# Fitting a minibinder to a greasy patch with a charged rim

The target protein 13379_t:CDS:1, from Gigasporaceae, poses a problem of mixed chemistry. Its helices expose hydrophobic side chains, while the neighboring loops are rich in lysine and arginine. A binder has to cover the greasy surface without stranding charges or backbone groups away from water.

Target sequence: MEKFVRLPIISLTAVFLRQYATAKNSTRTKAPKSTTTKPRTTKQKSTGTKKSTAKTRTKTKAVKLKDEGPIPEGPKNPGTPYTIWFADFYNQFKPDNPTLKVTEIGKIAGERWRSLPHDEKETYSEKYRKAKSKFEDDFKAWKESLTSKEIARVNEYRKLAKLKGKHVKLLKDSRKPKRPKTPFLHFITANKNFDESKTMIEQTQELVERWRSMNPEDKKPFEDLYAQEKAAYDSQILIYKKSLE

The starting binder has 65 residues and three helices: NRRILRRAFREFLDRIEEYLGDVDEDYLENLYDVVEDFEDQSSSNGSEEALVQVFELIFEASYLD

Structure prediction before any mutation:
């Protein structure tokens, strides 16, 4: 009973990046349906146990949190079409059934929602889509009203919540400078071709092989682009870090 | 419009999970943006698995090597 798996190997970086892809593409967020994700338990990656946490830079945990008052709270996410319908259902049903507890009403509601005609469910799906669109605008405005220090503080709390298993997103601070592309990523960007006779995989393989076969002199323009961007990043990140003090 | 690309990127991240503690977030964002731009300029639509393989090829060539 005490032998516990140490901790899930879910990297906070991976969670952020999956969310980055979703947010960057500005797609409409459809009602997420429960997908059958099979949890890909990490298969014993090399497990190094002793991977020791070398990076344990100490867990940074408790020491970093200061009690500086309440954490800024953003707009509320609107939930789901069911929760919008349930609020209406509860307000109509509870007065006629004052002795039923919320859990009992919830069971009745779930059965009624499942039998609700599609046309009526679609009405609540439309209400949800409008509320979600407004929420996205309100969330963007709220985040823009925060300073970088406030964003960092919110993110410290959200990281702890994620370690406890909650599903929360970290806020992206638009003022934080972004690290530059690597030389190879610059090469790919500059050398994409639209050859309609080749798939993206074939074109990518050719670019990879070309990069691997290039001598250092041919790679130098892309190394120079990286060096330029890194120099700018290095100065910008110092300024950004001072703004957090 | 980008639904297949996003699913491919999420699957790619699952496949490289063992490296994610060491991988720079900004690199992975730059990688996504490069592949997104590549897909926008391509006249053929990639399947989800094809896009995952593109992510893997570029990652292996630029990050692991």
């Amino acid at each position: 009973m005490e032998k516990f798996v140490r901790l899930p190997i879910i990297s906070l970086t991976a969670v952020f990046l999956r969310q980055y892809a979703t947010a960057k593409n500005s797609t409409r967020t459809k009602a997420p349906k429960s997908t059958t994700t099979k949890p890909r338990t990490t298969k014993q990656k090399s497990t190094g146990t002793k991977k020791s946490t070398a990076k344990t830079r100490t867990k940074t945990k408790a020491v970093k949190l200061k009690d500086e008052g309440p954490i800024p709270e953003g707009p509320k996410n609107p939930g789901t079409p069911y929760t919008i319908w349930f609020a209406d259902f509860y307000n109509q049903f509870k007065p006629d059934n004052p002795t039923l507890k919320v859990t009992e009403i919830g069971k009745i509601a779930g059965e009624r929602w499942r039998s609700l005609p599609h046309d009526e469910k679609e009405t609540y799906s439309e209400k949800y889509r409008k509320a979600k669109s407004k929420f996205e605008d309100d969330f963007k405005a709220w985040k823009e009203s925060l300073t970088s220090k406030e964003i960092a503080r919110v993110n410290e709390y959200r990281k702890l919540a994620k370690l406890k298993g909650k599903h929360v997103k970290l806020l992206k601070d638009s003022r934080k400078p972004k690290r530059p592309k690597t030389p190879f990523l610059h090469f790919i960007t500059a050398n994409k071709n639209f050859d309609e006779s080749k798939t993206m995989i074939e074109q990518t393989q050719e670019l990879v092989e070309r990069w691997r076969s290039m001598n250092p002199e041919d790679k130098k323009p892309f190394e120079d682009l990286y060096a330029q961007e890194k120099a700018a990043y290095d100065s910008q990140i110092l300024i950004y870090k001072k703004s957090l003090e | 419009n980008r639904r297949i690309l996003r699913r491919a990127f999420r699957e790619f991240l699952d496949r490289i999970e063992e490296y994610l503690g060491d991988v720079d977030e900004d690199y992975l964002e730059n990688l996504y943006d490069v592949v997104e731009d590549f897909e926008d300029q391509s006249s053929s639509n990639g399947s989800e698995e094809a896009l995952v393989q593109v992510f893997e090829l570029i990652f292996e060539a630029s990050y692991l090597d």

All structures and binding effects here come from computational prediction, and none is measured.

## Variant 1

D22N/S44P/L57E ranks level with the starting design, which remains the running best. Binder positions 22 and 44 make no lasting contact before or after. The binder's Leu57 rests against target Thr204 and Gln205, whereas glutamate keeps Gln205 and pairs with target Lys24, perhaps offsetting the lost packing.

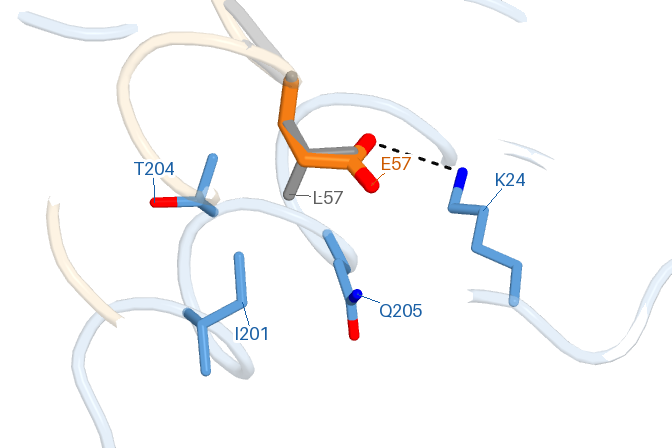
L57E near target Lys24, Thr204 and Gln205, with the old binder overlaid on the new pose, the old side chain gray, the new one orange and target residues blue. Here and below, any dashes link polar atoms that lie close in one sampled model; the description keeps to bonds found in a majority of the models.

## Variant 2

E29W/D37S/A61Q ranks far lower and is dropped. Originally, the binder's Glu29 forms salt bridges with target Lys172 and Lys178, its Asp37 pairs with target Lys192, and its Ala61 sits against target Phe184 and Val208. The variant cannot be placed reliably, so its contacts are unknown. Losing the acids could hurt, as could pushing a polar amide into a hydrophobic patch.

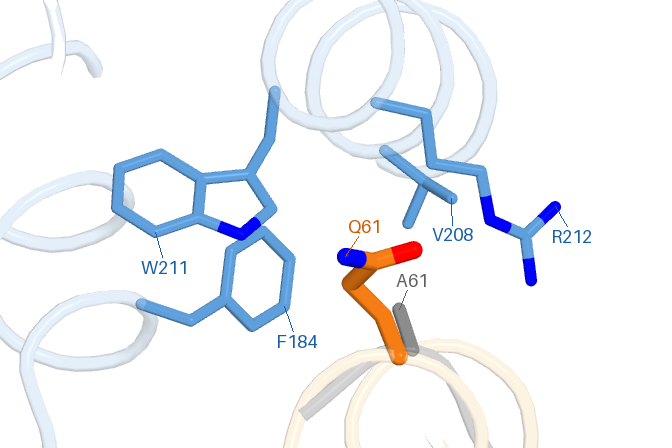
A61Q, overlaid on the earlier pose, near target Phe184 and Val208.

## Variant 3

R10D/D26W/E29W also falls far below the running best, with no dependable pose. It removes the binder's Arg10, which hydrogen-bonds to target Thr22, and its Asp26, which bonds to the backbone of target Arg179. Replacing binder Glu29 is common to both setbacks, making it a suspect, though it is not tested alone.

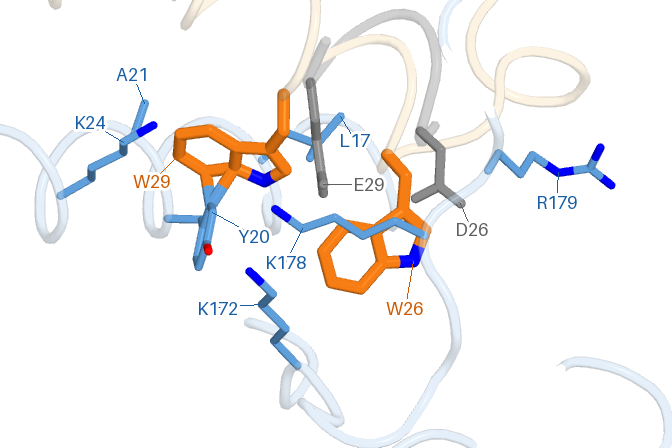
D26W/E29W near target Lys172, Lys178 and Arg179.

## Variant 4

L20Y ranks higher and becomes the running best. The binder's Leu20 touches target Ala14, but the tyrosine finds no consistent partner, so local contacts do not explain the gain. The benefit may be indirect: the pose shifts, pairing binder Glu60 with target Arg212 and bringing binder Ser62 against target Leu185.

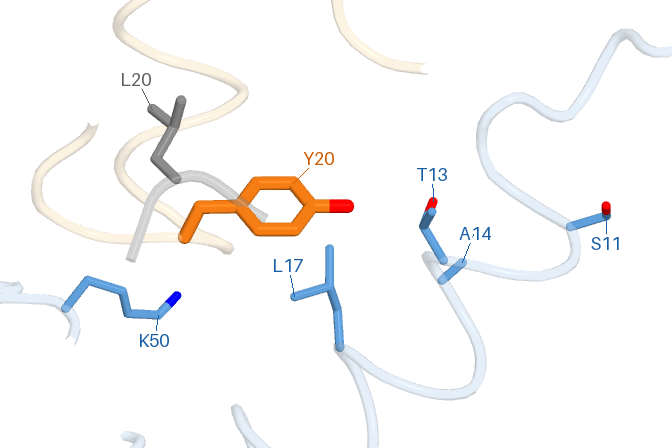
L20Y near target Thr13, Ala14 and Leu17.

## Variant 5

With E17D/E29Y/V34D, the design ranks far lower and is discarded. Its pose is too uncertain to read. Binder Glu17 has no stable contact to lose, but the lysine-pairing Glu29 again becomes aromatic. The binder's Val34 lies against target Leu185 and Ile188, where an aspartate would probably pay heavily for shedding its water.

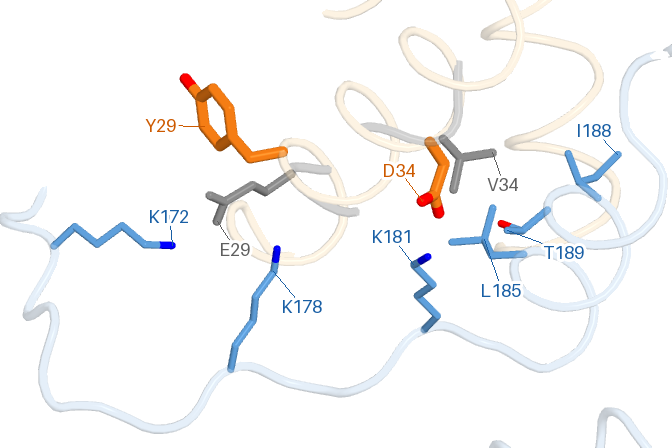
V34D/E29Y, overlaid on the earlier pose, near target Lys172, Lys178, Leu185 and Ile188.

## Variant 6

S44R/A61V/S62A ranks higher, and these mutations join L20Y in the running best. Where binder Ser44 has no regular partner, arginine lies along target Ser197, Lys198 and Thr199. It hydrogen-bonds to the backbone of target Ser197, and its own backbone bonds to that of target Met200.

The binder's Val61 offers target Phe184 and Val208 more hydrocarbon than alanine does. Its Ala62 gives up serine's hydrogen bond to target Thr182 but stays against target Phe184 and Leu185. The loop contacts, the greasier helix face or both could account for the gain.

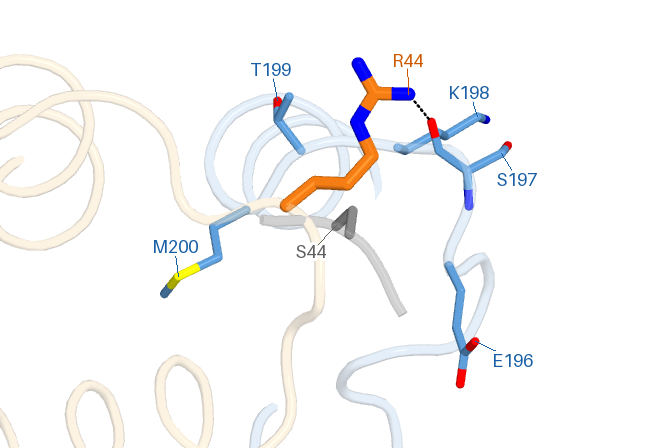
S44R beside the target stretch from Glu196 to Met200.

## Variant 7

N30F ranks lower and is not kept. The binder's Asn30 hydrogen-bonds to the backbone of target Arg179 and Pro180. Phenylalanine leans on target Lys178, Arg179 and Lys181 but cannot supply those bonds, and the salt bridge from binder Asp33 to target Lys178 also disappears. This target loop seems to prefer a polar partner to extra bulk.

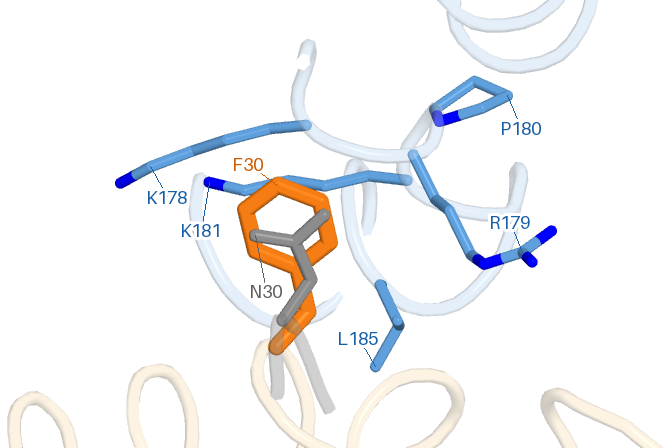
N30F beside the target stretch from Lys178 to Lys181.

## Variant 8

G46P/V54I/D65E leaves the ranking essentially unchanged, so the running best stands. The conservative swaps preserve their roles: binder Ile54 still covers target Met200 and Ile201, and binder Glu65 still pairs with target Arg212. The new proline only grazes target Met200.

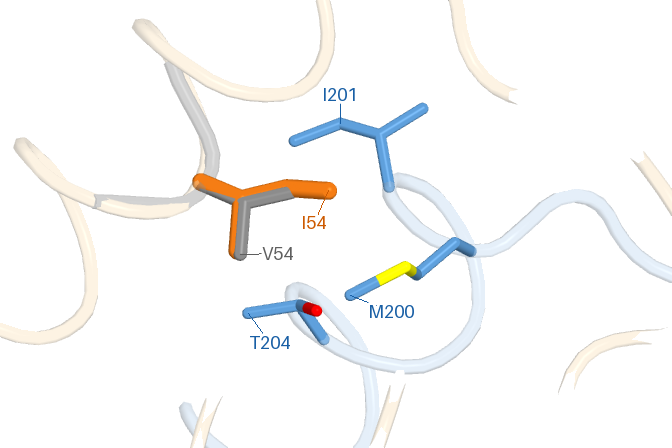
V54I near target Met200 and Ile201, with the old binder overlaid on the new pose.

## Variant 9

E17T/F38M/L57P ranks about the same and is set aside. The binder's Phe38 touches target Lys192, Asn193, Met200 and Gln203, while methionine keeps Gln203 and reaches target Ile188. Binder position 17 stays out of contact. Proline retains leucine's contact with target Thr204, although its tendency to break helices is a reason for caution.

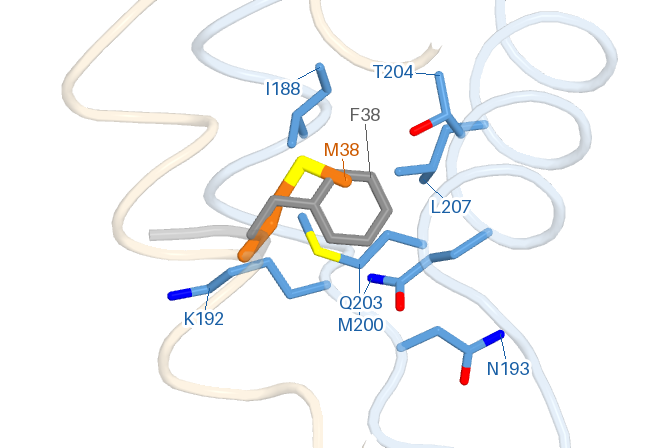
F38M near target Ile188, Lys192, Met200 and Gln203.

## Variant 10

D14N/D37E/Q41R roughly ties with the running best, which stays. Lengthening binder Asp37 loses its salt bridge to target Lys192, and binder Arg41 meets target Phe194 in place of Lys192 and Asn193. Binder position 14 remains unengaged. The Lys192 pairing therefore looks replaceable.

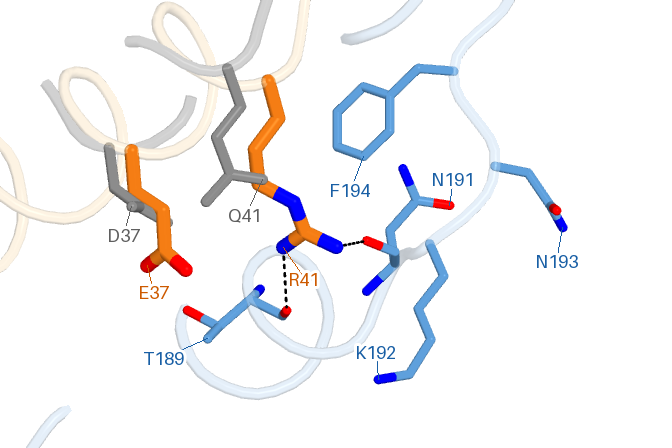
Q41R/D37E near target Thr189, Lys192 and Phe194.

## Variant 11

V54I alone makes no real difference to the ranking and is not adopted. Both valine and isoleucine sit against target Met200 and Ile201, suggesting room for an extra carbon but little reward for it.

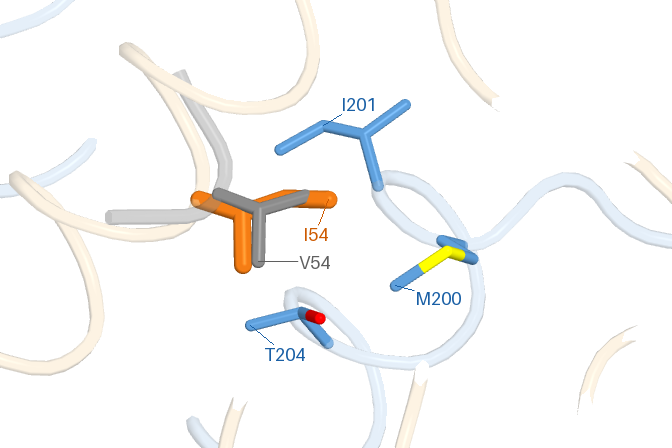
V54I near target Met200, Ile201 and Thr204.

## Variant 12

S43P ranks alongside the running best without replacing it. The binder's serine hydrogen-bonds to the backbone of target Glu196, while proline simply rests against that residue. This bond appears easier to give up than those made by binder Asn30.

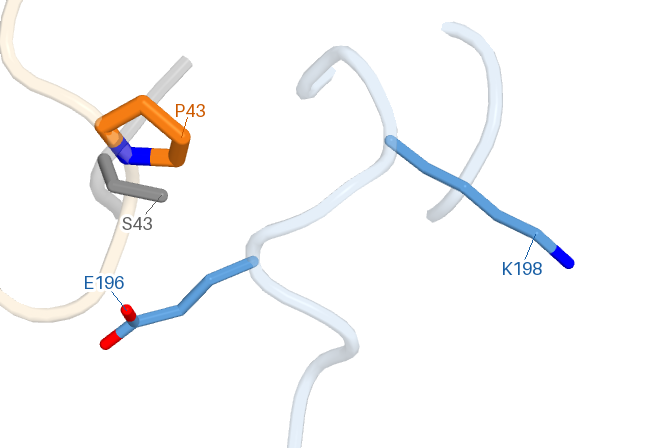
S43P near target Glu196 and Lys198.

## Variant 13

S42R/R44D/E60Q ranks about level and is not carried forward. Binder Asp44 loses the arginine's hold on the target loop, but binder Arg42 adds hydrogen bonds to target Gln203 and the Lys198 backbone, so one arginine may be standing in for the other. Binder Gln60 trades a salt bridge with target Arg212 for a hydrogen bond to target Thr13.

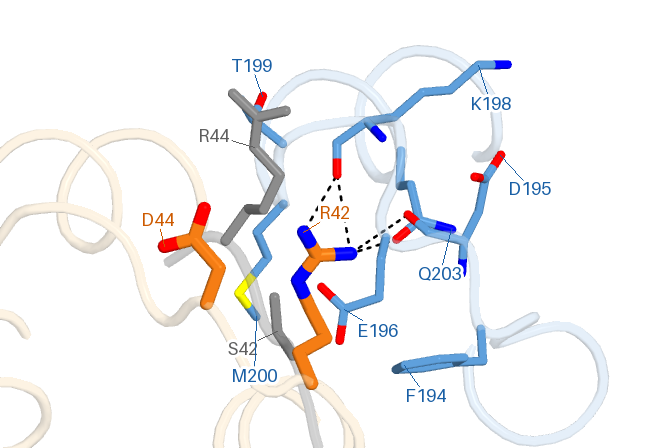
S42R/R44D near target Glu196, Lys198, Met200 and Gln203.

## Variant 14

After E11L/V23L/A50I, the ranking hardly moves and the running best holds. Binder Ile50 settles against target Thr199 and Ile201, where alanine only brushes the latter. Binder Leu11 has no partner and Leu23 merely skims target Tyr20, so much of the added hydrocarbon probably goes unused.

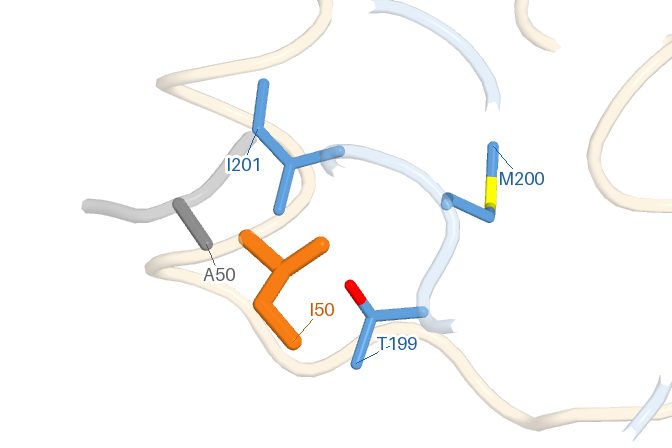
A50I near target Thr199 and Ile201.

## Variant 15

F38M by itself ranks on a par with the running best, so phenylalanine stays. Methionine exchanges the ring's contacts, including target Met200 and Gln203, for target Ile188 and Phe194. A flexible hydrophobic side chain apparently serves as well here as an aromatic one.

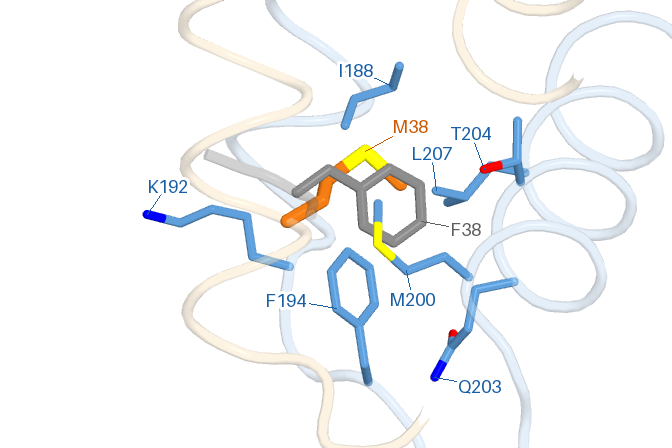
F38M near target Ile188, Phe194 and Met200.

## Variant 16

Y19K ranks neither clearly higher nor lower and is left behind. Neither side chain engages the target consistently, which may be why such a large chemical change is tolerated.

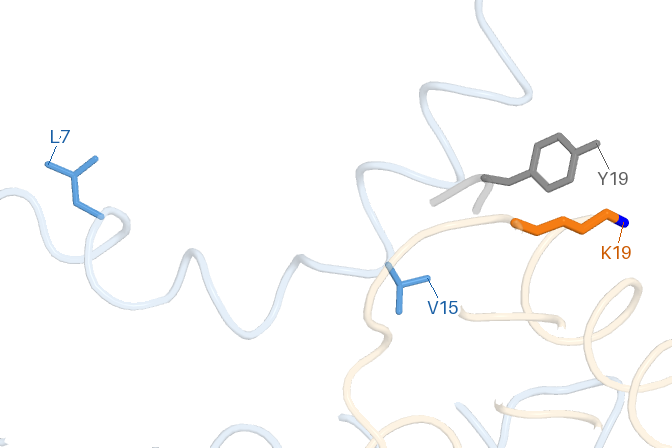
Y19K with target Leu7 and Val15.

## Variant 17

Y19N/D26E/E60H earns a similar rank, leaving the running best in place. Binder Glu26 preserves aspartate's salt bridge to target Lys176, and binder position 19 stays free. Histidine gives up binder Glu60's pairing with target Arg212, again suggesting that this bridge is dispensable.

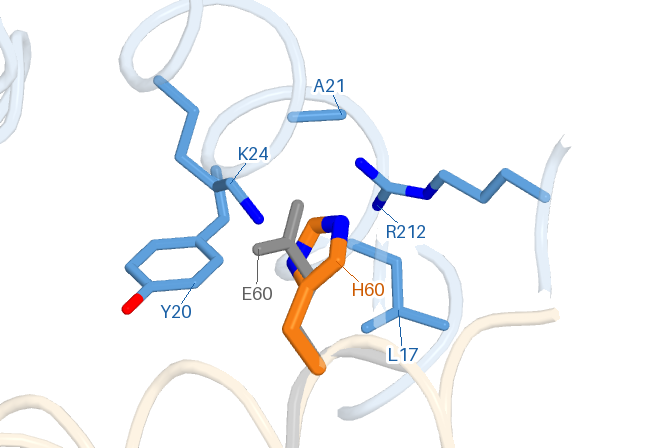
E60H near target Arg212, with the old binder overlaid on the new pose.

## Variant 18

D14E/D22Y/Q41N comes out about even in rank and is not retained. Like glutamine, binder Asn41 touches target Lys192 and bonds through its backbone to target Asn193. Binder position 14 still has no partner, and binder Tyr22 makes only glancing contact with target Lys159 and Leu170.

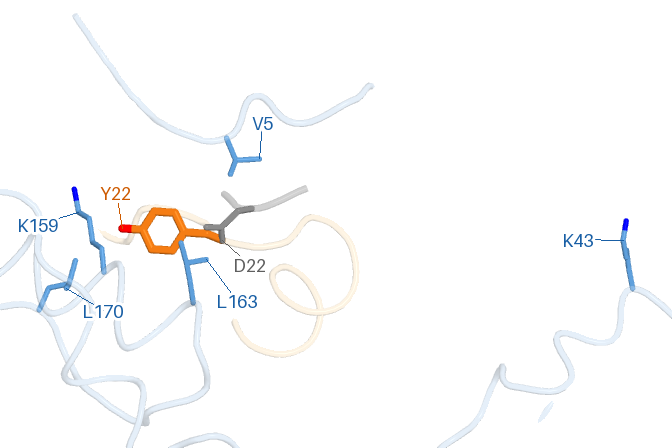
D22Y near target Lys159 and Leu170.

## What this target wants

The overall best is variant 6, carrying L20Y/S44R/A61V/S62A. It ranks far higher than the start, and its interface is predicted with confidence.

Final sequence: NRRILRRAFREFLDRIEEYYGDVDEDYLENLYDVVEDFEDQSSRNGSEEALVQVFELIFEVAYLD

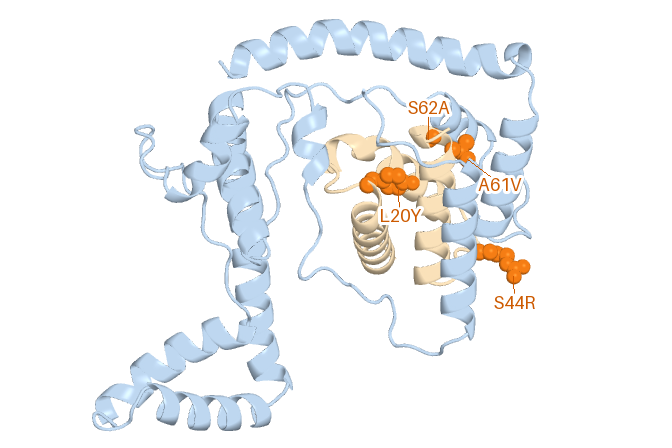
The final complex, with the target pale blue, the binder pale orange and side chains that differ from the start as orange spheres.

The predictions favor a nonpolar binder face, with Val34, Ile58, Val61 and Ala62 covering the target patch of Phe184, Leu185, Ile188 and Val208. The binder's Leu51 and Val54 extend this face to target Met200. Isoleucine is equally acceptable at binder position 54, as methionine is at 38.

Around that core, they favor acids at binder positions 26, 29 and 33 facing target lysines, and one at 65 facing target Arg212. They also favor binder Asn30 bonding to the target backbone, and possibly an arginine at 44 or 42 reaching the loop around target Lys198. Tyrosine is preferred to leucine at binder position 20, where it touches target Leu7 in the final model, though the reason is uncertain.

The predictions argue against phenylalanine at binder position 30. They also warn against an aromatic at 29 or a charge at 34, although those mutations appear only alongside others and cannot be blamed individually.